# Side-chain variants of a minibinder against ribosomal protein uS17

A surface built from β-strands and loops, with charged side chains lying among small hydrophobic ones, poses an awkward chemical problem. A binder has to cover the nonpolar groups, yet any charge or hydrogen-bonding group that it strips of water needs a new partner. The surface in this study belonged to small ribosomal subunit protein uS17, and the binder was a helical miniprotein of 94 residues.

Target sequence: MTDKIRTLQGRVVSDKMEKSIVVAIERFVKHPIYGKFIKRTTKLHVHDENNECGIGDVVEIRECRPLSKTKSWTLVRVVEKAVL

Starting binder: SDAARKMRALRRRFMGQVRFVLRNPEAVLRYSPDPRGLIRDARAVAAQMRRAKTDDAKDEVFLDYSLSFEKAMRELAAKLPPDLRAALEREEAQ

This is the structural model for those sequences.
Amino acid sequence: MTDKIRTLQGRVVSDKMEKSIVVAIERFVKHPIYGKFIKRTTKLHVHDENNECGIGDVVEIRECRPLSKTKSWTLVRVVEKAVL
Amino acid sequence: SDAARKMRALRRRFMGQVRFVLRNPEAVLRYSPDPRGLIRDARAVAAQMRRAKTDDAKDEVFLDYSLSFEKAMRELAAKLPPDLRAALEREEAQ
Repeated sequence: MTDKIRTLQGRVVSDKMEKSIVVAIERFVKHPIYGKFIKRTTKLHVHDENNECGIGDVVEIRECRPLSKTKSWTLVRVVEKAVL
Repeated sequence: SDAARKMRALRRRFMGQVRFVLRNPEAVLRYSPDPRGLIRDARAVAAQMRRAKTDDAKDEVFLDYSLSFEKAMRELAAKLPPDLRAALEREEAQ
């Protein structure tokens, strides 16, 4: 099932900048005190060349050459448009 | 703000899915490909949402769980009989 290009899925939480979105990615982390794994999010700055995304959309992203000092991810596709 | 309103609407629908799982464990056991995981996550969300005192804290709980939970709920909904699918839709609308 492994591909040479890894993608991630996440939910758009910000779309206020031109050609830029912030995407929340789920991840499992080990709780530093209780020791068991918990779900957390990390937020990534993602290039959206065509301004396709809105708040709440589920998107697929991939790592890319840095487009700026803070953007090393780009939109692959919108998986699901937010309802409402 | 508009973004906050959209996030609250998504969170409300998501909480309907959580309620459905907690109210219908037999349906989840019968029709879900991972019923124990879904019930565990629904319980974790409910507990964390009760402790969340601000919209920001509630949004964090939603974001921590919603992607995987909503995917699992779509898989469940595809297998539910019509009566139970309608019940799920009613919870999502509240």

All structures and effects described here came from computation, and none was measured by experiment. Each mutant was made from the best design so far, called the incumbent, and ranked against it.

## 1. A9G

According to the prediction, the A9G mutant bound the target about as well as the starting design. Binder A9, in helix 1, had no persistent contact with uS17, and neither did the glycine that replaced it. Glycine generally costs a helix some stability because it gives the unfolded chain more freedom, but any such cost went unseen in this comparison. The starting design remained the incumbent.

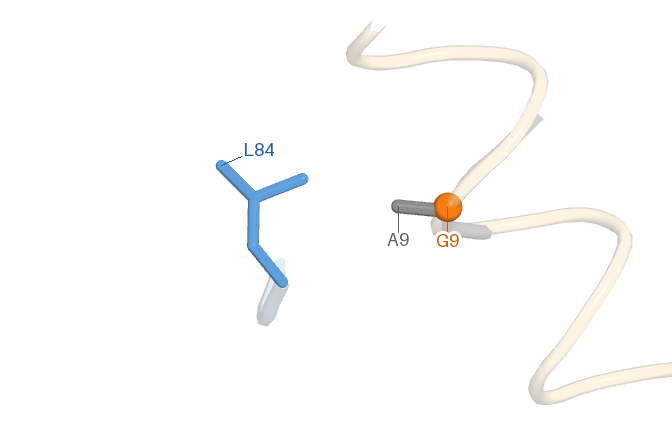
A9G is shown with target L84, with the old side chain in gray, the new residue in orange and the target residue in blue. The close-ups each come from a single predicted structure, whose polar contacts are dashed; the discussion ignores those that don't recur across predictions.

## 2. L67V

The predicted affinity of the L67V mutant rose far above that of the incumbent. In helix 4, binder L67 had rested against target Q9, E26 and V58. Valine kept V58, settled against target G10 and R11, and formed a backbone hydrogen bond to target E26.

Valine is one carbon shorter than leucine, and a glycine such as G10 leaves the strand backbone open to close approach. The smaller side chain may have let the helix sit nearer the sheet, bringing its main chain within reach of E26. L67V was carried forward.

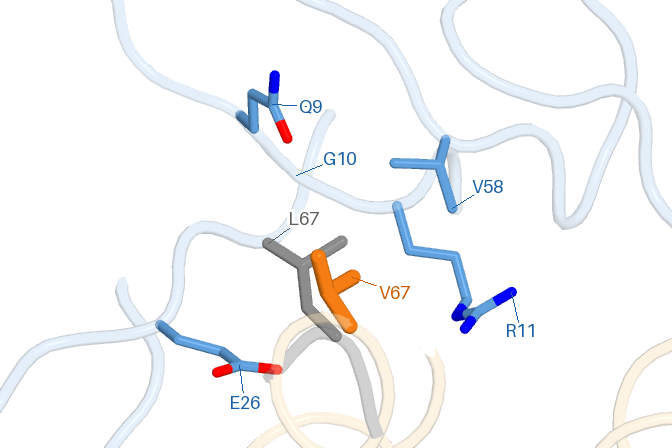
L67V is shown with target Q9, G10, R11, E26 and V58.

## 3. S66Q

With S66Q in place, modelled binding was far weaker than for the incumbent. Binder S66, in helix 4, had hydrogen-bonded to target R11 and, through its backbone, to target E26. The glutamine mutant could not be placed reliably on the target, so its contacts were unknown. Glutamine is also a good hydrogen-bonding residue, which suggested that the difficulty lay in its length at a point where the helix ran close to the target.

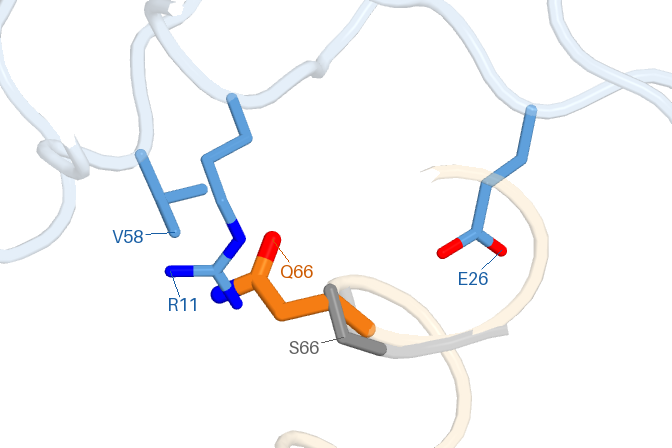
S66Q is laid onto the earlier design's pose, with target R11, E26 and V58.

## 4. L10Y

When L10Y was introduced, the calculation showed much looser binding. From helix 1, binder L10 had touched target G56 and the C-terminal residues A82 and L84. No trustworthy arrangement of the complex emerged with tyrosine. Leucine suited this small nonpolar patch, and a longer, rigid ring tipped with a hydroxyl may have been unable to fit the same space.

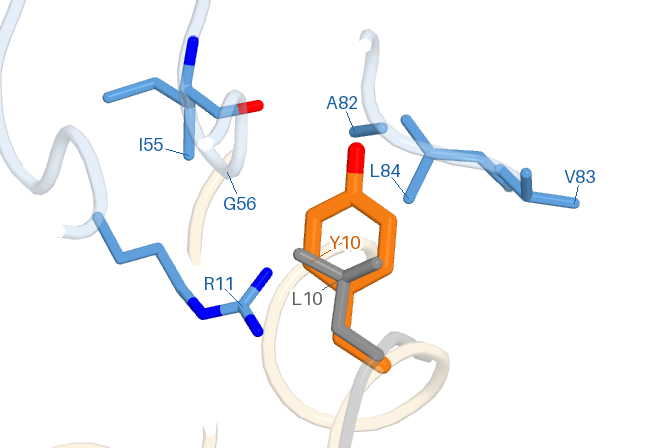
L10Y is superimposed on the earlier design's pose, with target R11, I55, G56, A82, V83 and L84.

## 5. V67Y

V67Y was predicted to impair binding. The tyrosine hydrogen-bonded to target Q9 and still touched V58, but it gave up valine's contacts with target G10 and R11 and the backbone bond to E26. Nearby, binder L63 lost target R11 and A24, and binder S66 lost its own backbone bond to E26. Binder R40 also came close to target K39, bringing like charges together.

Such widespread changes suggested that the ring had displaced helix 4, at a price that the new hydrogen bond could not repay. Valine was retained.

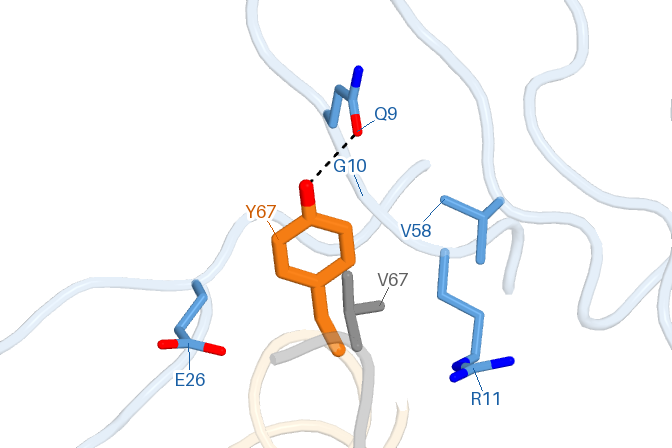
V67Y is shown with target Q9, G10, R11, E26 and V58.

## 6. S66H

The binder was changed by S66H, and what followed was a large impairment of computed binding. The model gave no dependable complex in which to look for replacements for the bonds from S66 to target R11 and E26. Histidine and glutamine differ in shape and flexibility, but both are polar and much larger than serine. Their shared outcome pointed to a limit on size at this position.

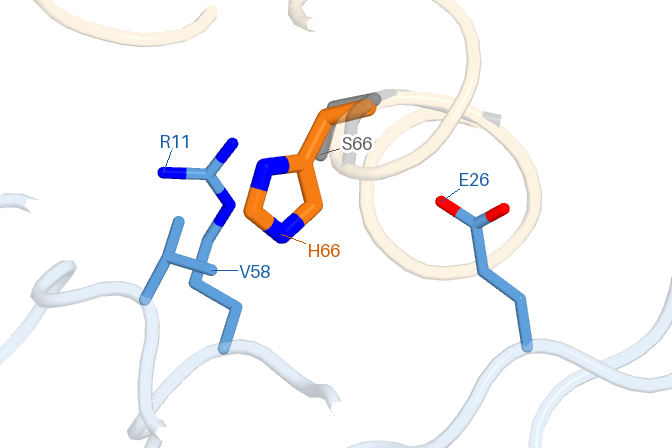
S66H is laid onto the earlier design's pose, with target R11, E26 and V58.

## 7. F62E

According to the prediction, the F62E mutant bound far worse than the incumbent. Binder F62, in helix 4, had lain against target R11, whereas the glutamate mutant had no well-defined binding mode.

An acid beside an arginine might seem a natural pairing. However, an aromatic ring can cover the aliphatic stem of arginine or attract its flat, charged end, and it is much cheaper to remove from water than a carboxylate. Loss of that cover was a plausible cause.

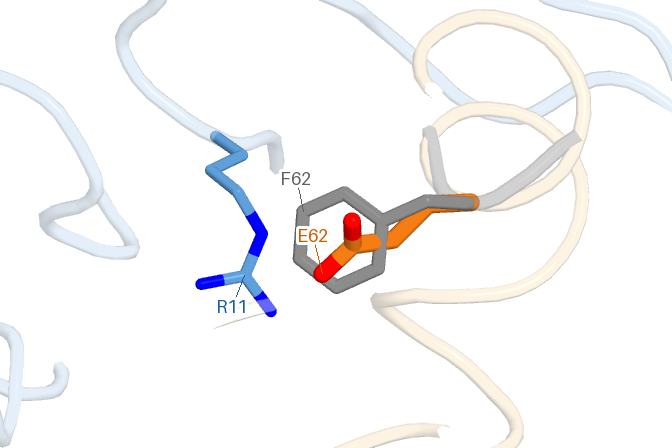
F62E is overlaid on the earlier design's pose, with target R11.

## 8. S68R

The expected affinity of the S68R mutant sank far below that of the incumbent. Binder S68, in helix 4, had bonded to target E26 through both backbone and side chain, and had also hydrogen-bonded to target K39. With arginine, the placement of the binder was too uncertain to interpret. Although arginine could in principle pair with E26, it was probably too long to reproduce the short-range bonds of serine, and its charge may have been unwelcome beside K39.

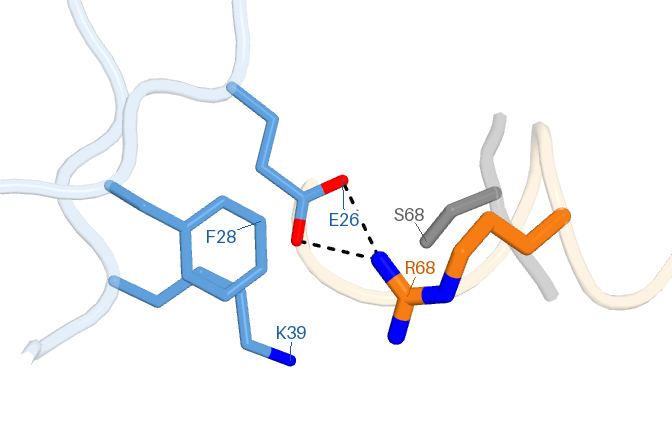
S68R is shown with target E26, F28 and K39.

## 9. A3L

With A3L in place, predicted binding was much weaker than for the incumbent. Binder A3, near the beginning of helix 1, had sat against I55 in a target loop. The leucine mutant yielded no credible docked structure. Enlarging a hydrophobic side chain tends to help when there is a gap to fill, and the alanine methyl may already have taken up the available room.

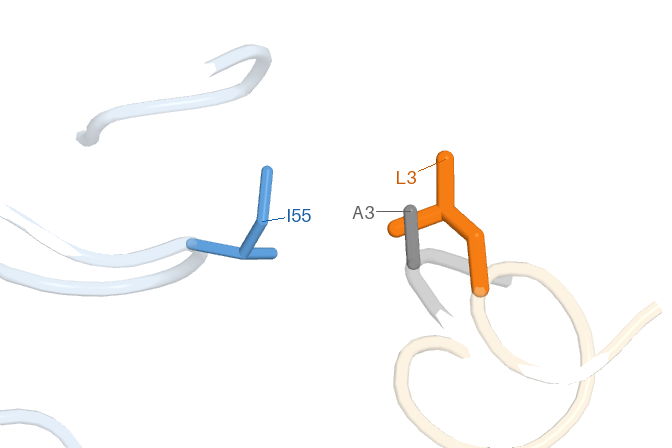
A3L is laid onto the earlier design's pose, with target I55.

## 10. L10Q

Introducing L10Q gave far looser binding in the model. The contacts of binder L10 with target G56, A82 and L84 could not be compared with new ones, because the mutant's position on the target was unresolved. Glutamine is close to leucine in size, but it would put an amide against a largely nonpolar patch. Together with L10Y, this suggested that the position needed both moderate size and hydrocarbon character.

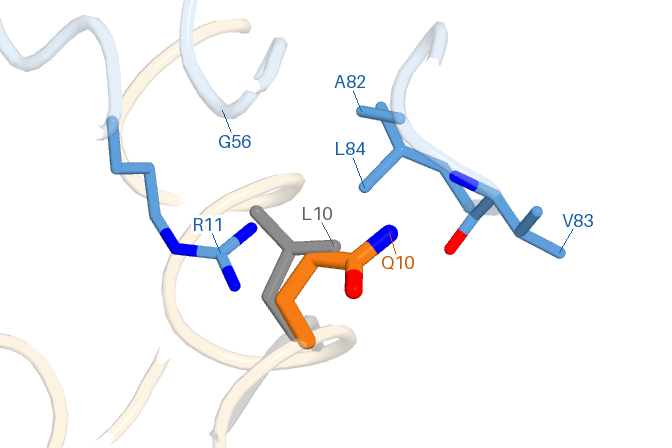
L10Q is superimposed on the earlier design's pose, with target R11, G56, A82, V83 and L84.

## 11. V45I

V45I was predicted to improve binding. Neither valine nor isoleucine at this helix 3 position made lasting contact with the target, and the only change noted at the interface was the loss of a salt bridge between binder D41 and target K39. The contacts therefore did not explain the gain, although the added carbon might have adjusted packing within the binder. V45I joined L67V in the incumbent.

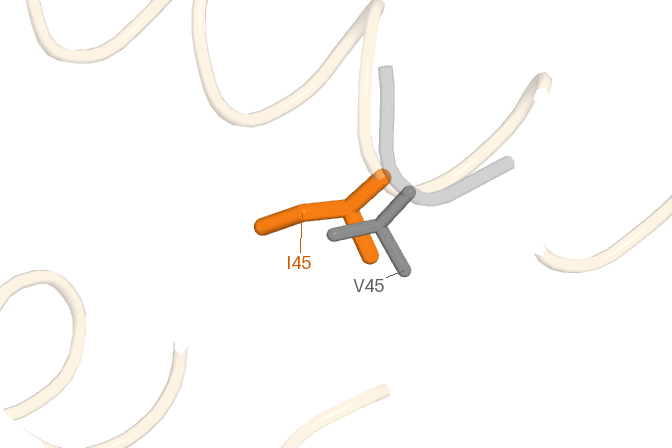
V45I is shown with no target residue close enough to be drawn.

## 12. D64Q

The binder was changed by D64Q, and an enhancement of computed binding followed. In helix 4, binder D64 had leaned on target K39 and R40 and hydrogen-bonded to the backbone of T41. Glutamine lay against K39, R40 and T41, and made a backbone hydrogen bond to K39 in place of the bond to T41. Elsewhere, binder E60 gained a hydrogen bond to target T41, while binder M7 lost touch with target V13.

Removing a negative charge beside basic residues might have looked costly, but the longer, neutral side chain appeared to fit this strand better. The new bond from E60 may also have contributed. The incumbent became V45I/D64Q/L67V.

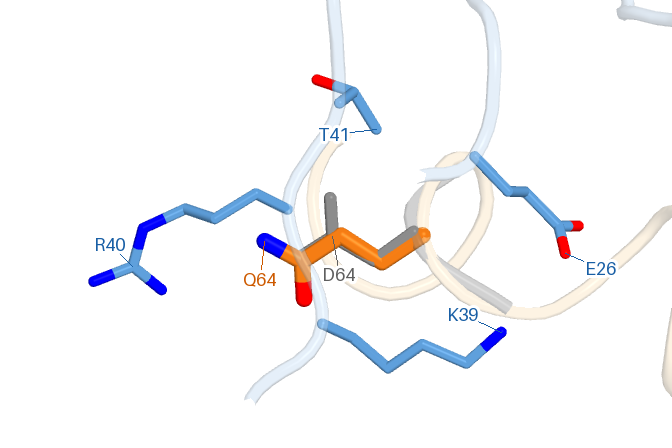
D64Q is shown with target E26, K39, R40 and T41.

## 13. L63V

According to the prediction, the L63V mutant bound worse than the incumbent. Binder L63, in helix 4, had spanned target R11, V13 and A24, whereas valine reached only V13 and A24. Binder V67 also lost its contact with R11, and a new hydrogen bond from binder K6 to the backbone of target I55 evidently did not compensate.

The same shortening that had helped at position 67 thus hurt one helical turn away, probably because the reach of leucine was needed to keep R11 covered. Leucine stayed.

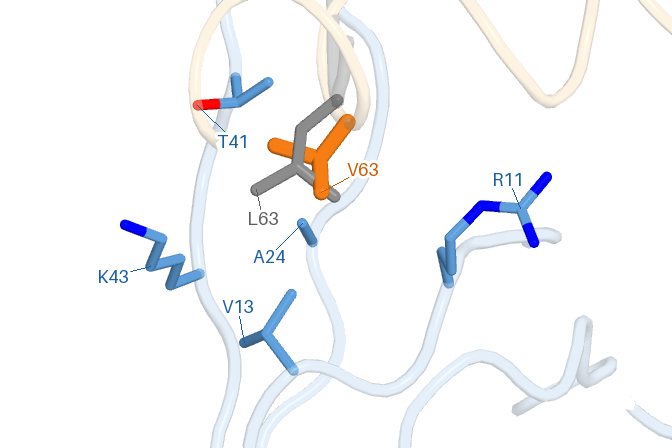
L63V is shown with target R11, V13, A24, T41 and K43.

## 14. A3S

The predicted affinity of the A3S mutant stayed roughly level with that of the incumbent. Serine rested on target I55 just as alanine had. Set beside A3L, this implied that size mattered more than polarity at binder position 3, since a hydroxyl was tolerated where a branched hydrocarbon was not. The mutation was not carried forward.

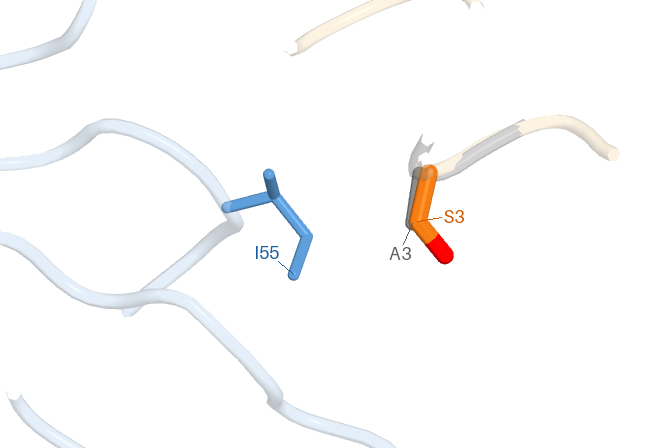
A3S is shown with target I55.

## 15. V67L

With V67L in place, modelled binding was weaker than for the incumbent. This mutation restored the starting residue, now alongside binder I45 and Q64. Leucine kept target G10, V58 and the backbone bond to E26, but it pressed against E26 and no longer touched target R11.

Valine was therefore preferred in both backgrounds. Because the backbone bond survived here, that bond alone could not account for the preference. Contact with R11, which leucine and tyrosine both lacked, was the more consistent explanation.

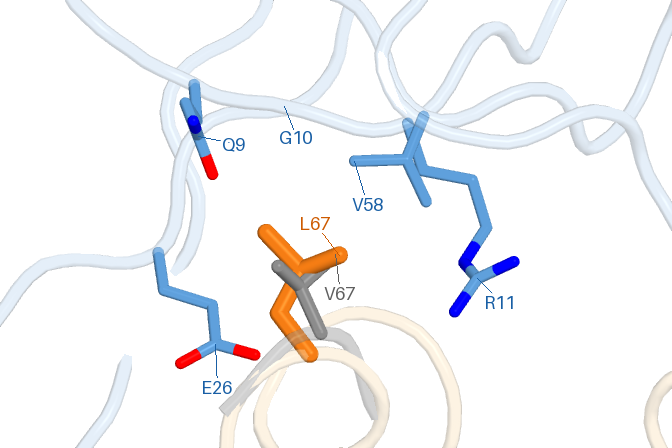
V67L is shown with target Q9, G10, R11, E26 and V58.

## 16. R36P

When R36P was introduced, computed binding held about steady. Binder position 36 made no sustained contact with the target as either arginine or proline. Proline usually disrupts the middle of a helix but is often accepted in the first turn, and this position near the beginning of helix 3 may have benefited from that tolerance. The incumbent kept its arginine.

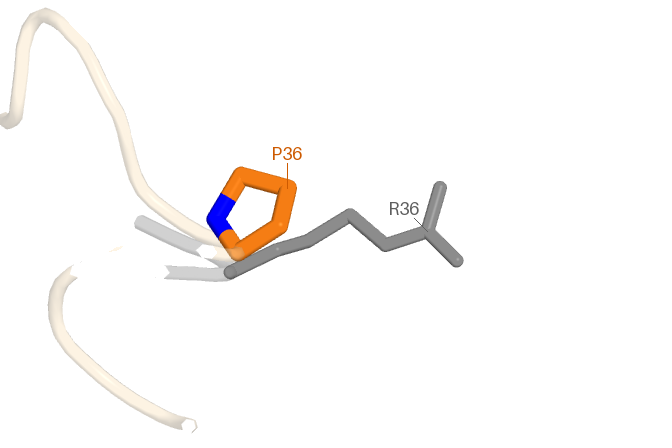
R36P is shown with no target residue near enough to be drawn.

## The resulting design and what the target asked of it

The best design of the series was V45I/D64Q/L67V. It was predicted to bind far better than the starting design, and its interface was modelled with confidence.

Final binder: SDAARKMRALRRRFMGQVRFVLRNPEAVLRYSPDPRGLIRDARAIAAQMRRAKTDDAKDEVFLQYSVSFEKAMRELAAKLPPDLRAALEREEAQ

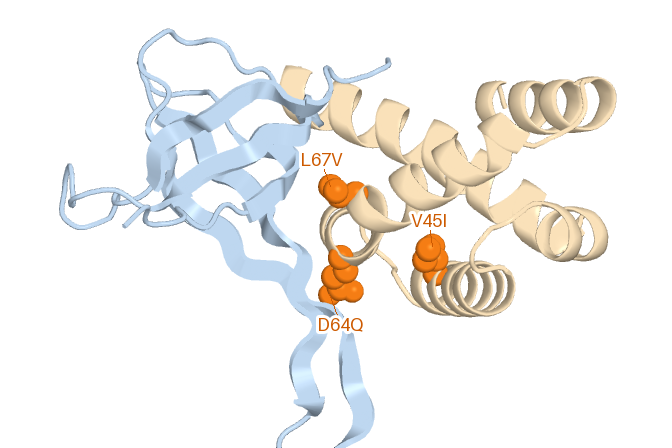
The whole final complex is shown with the target in pale blue, the binder in pale orange and the side chains changed by V45I/D64Q/L67V as orange spheres.

Helix 4 carried most of the modelled interface. Binder F62, L63 and V67 gathered around target R11, while binder S66 hydrogen-bonded to it and E70 formed a salt bridge with it. Target E26 received hydrogen bonds from the backbone of binder residues 66 to 68 and from the S68 hydroxyl. In this core, the predictions favored an aromatic ring over an acid at 62, the reach of leucine at 63, and a compact valine at 67 flanked by serines at 66 and 68.

Around the core, they favored glutamine over aspartate at binder position 64, along target K39 to T41. Helix 1 did best with a small residue at 3 against target I55 and with leucine at 10 against target G56 and L84. Isoleucine was preferred at binder position 45 for reasons that the contacts left open. Salt bridges from binder E60 to target K43 and from binder R74 to target E80 were also present, though no mutant tested them.

The changes to avoid, according to the predictions, were added bulk at binder positions 3, 66, 67 and 68, a polar or large aromatic residue at 10, a carboxylate at 62 and a shorter side chain at 63. Overall, they favored a binder that covered target R11 with nonpolar side chains and kept its residues small where its backbone approached target E26.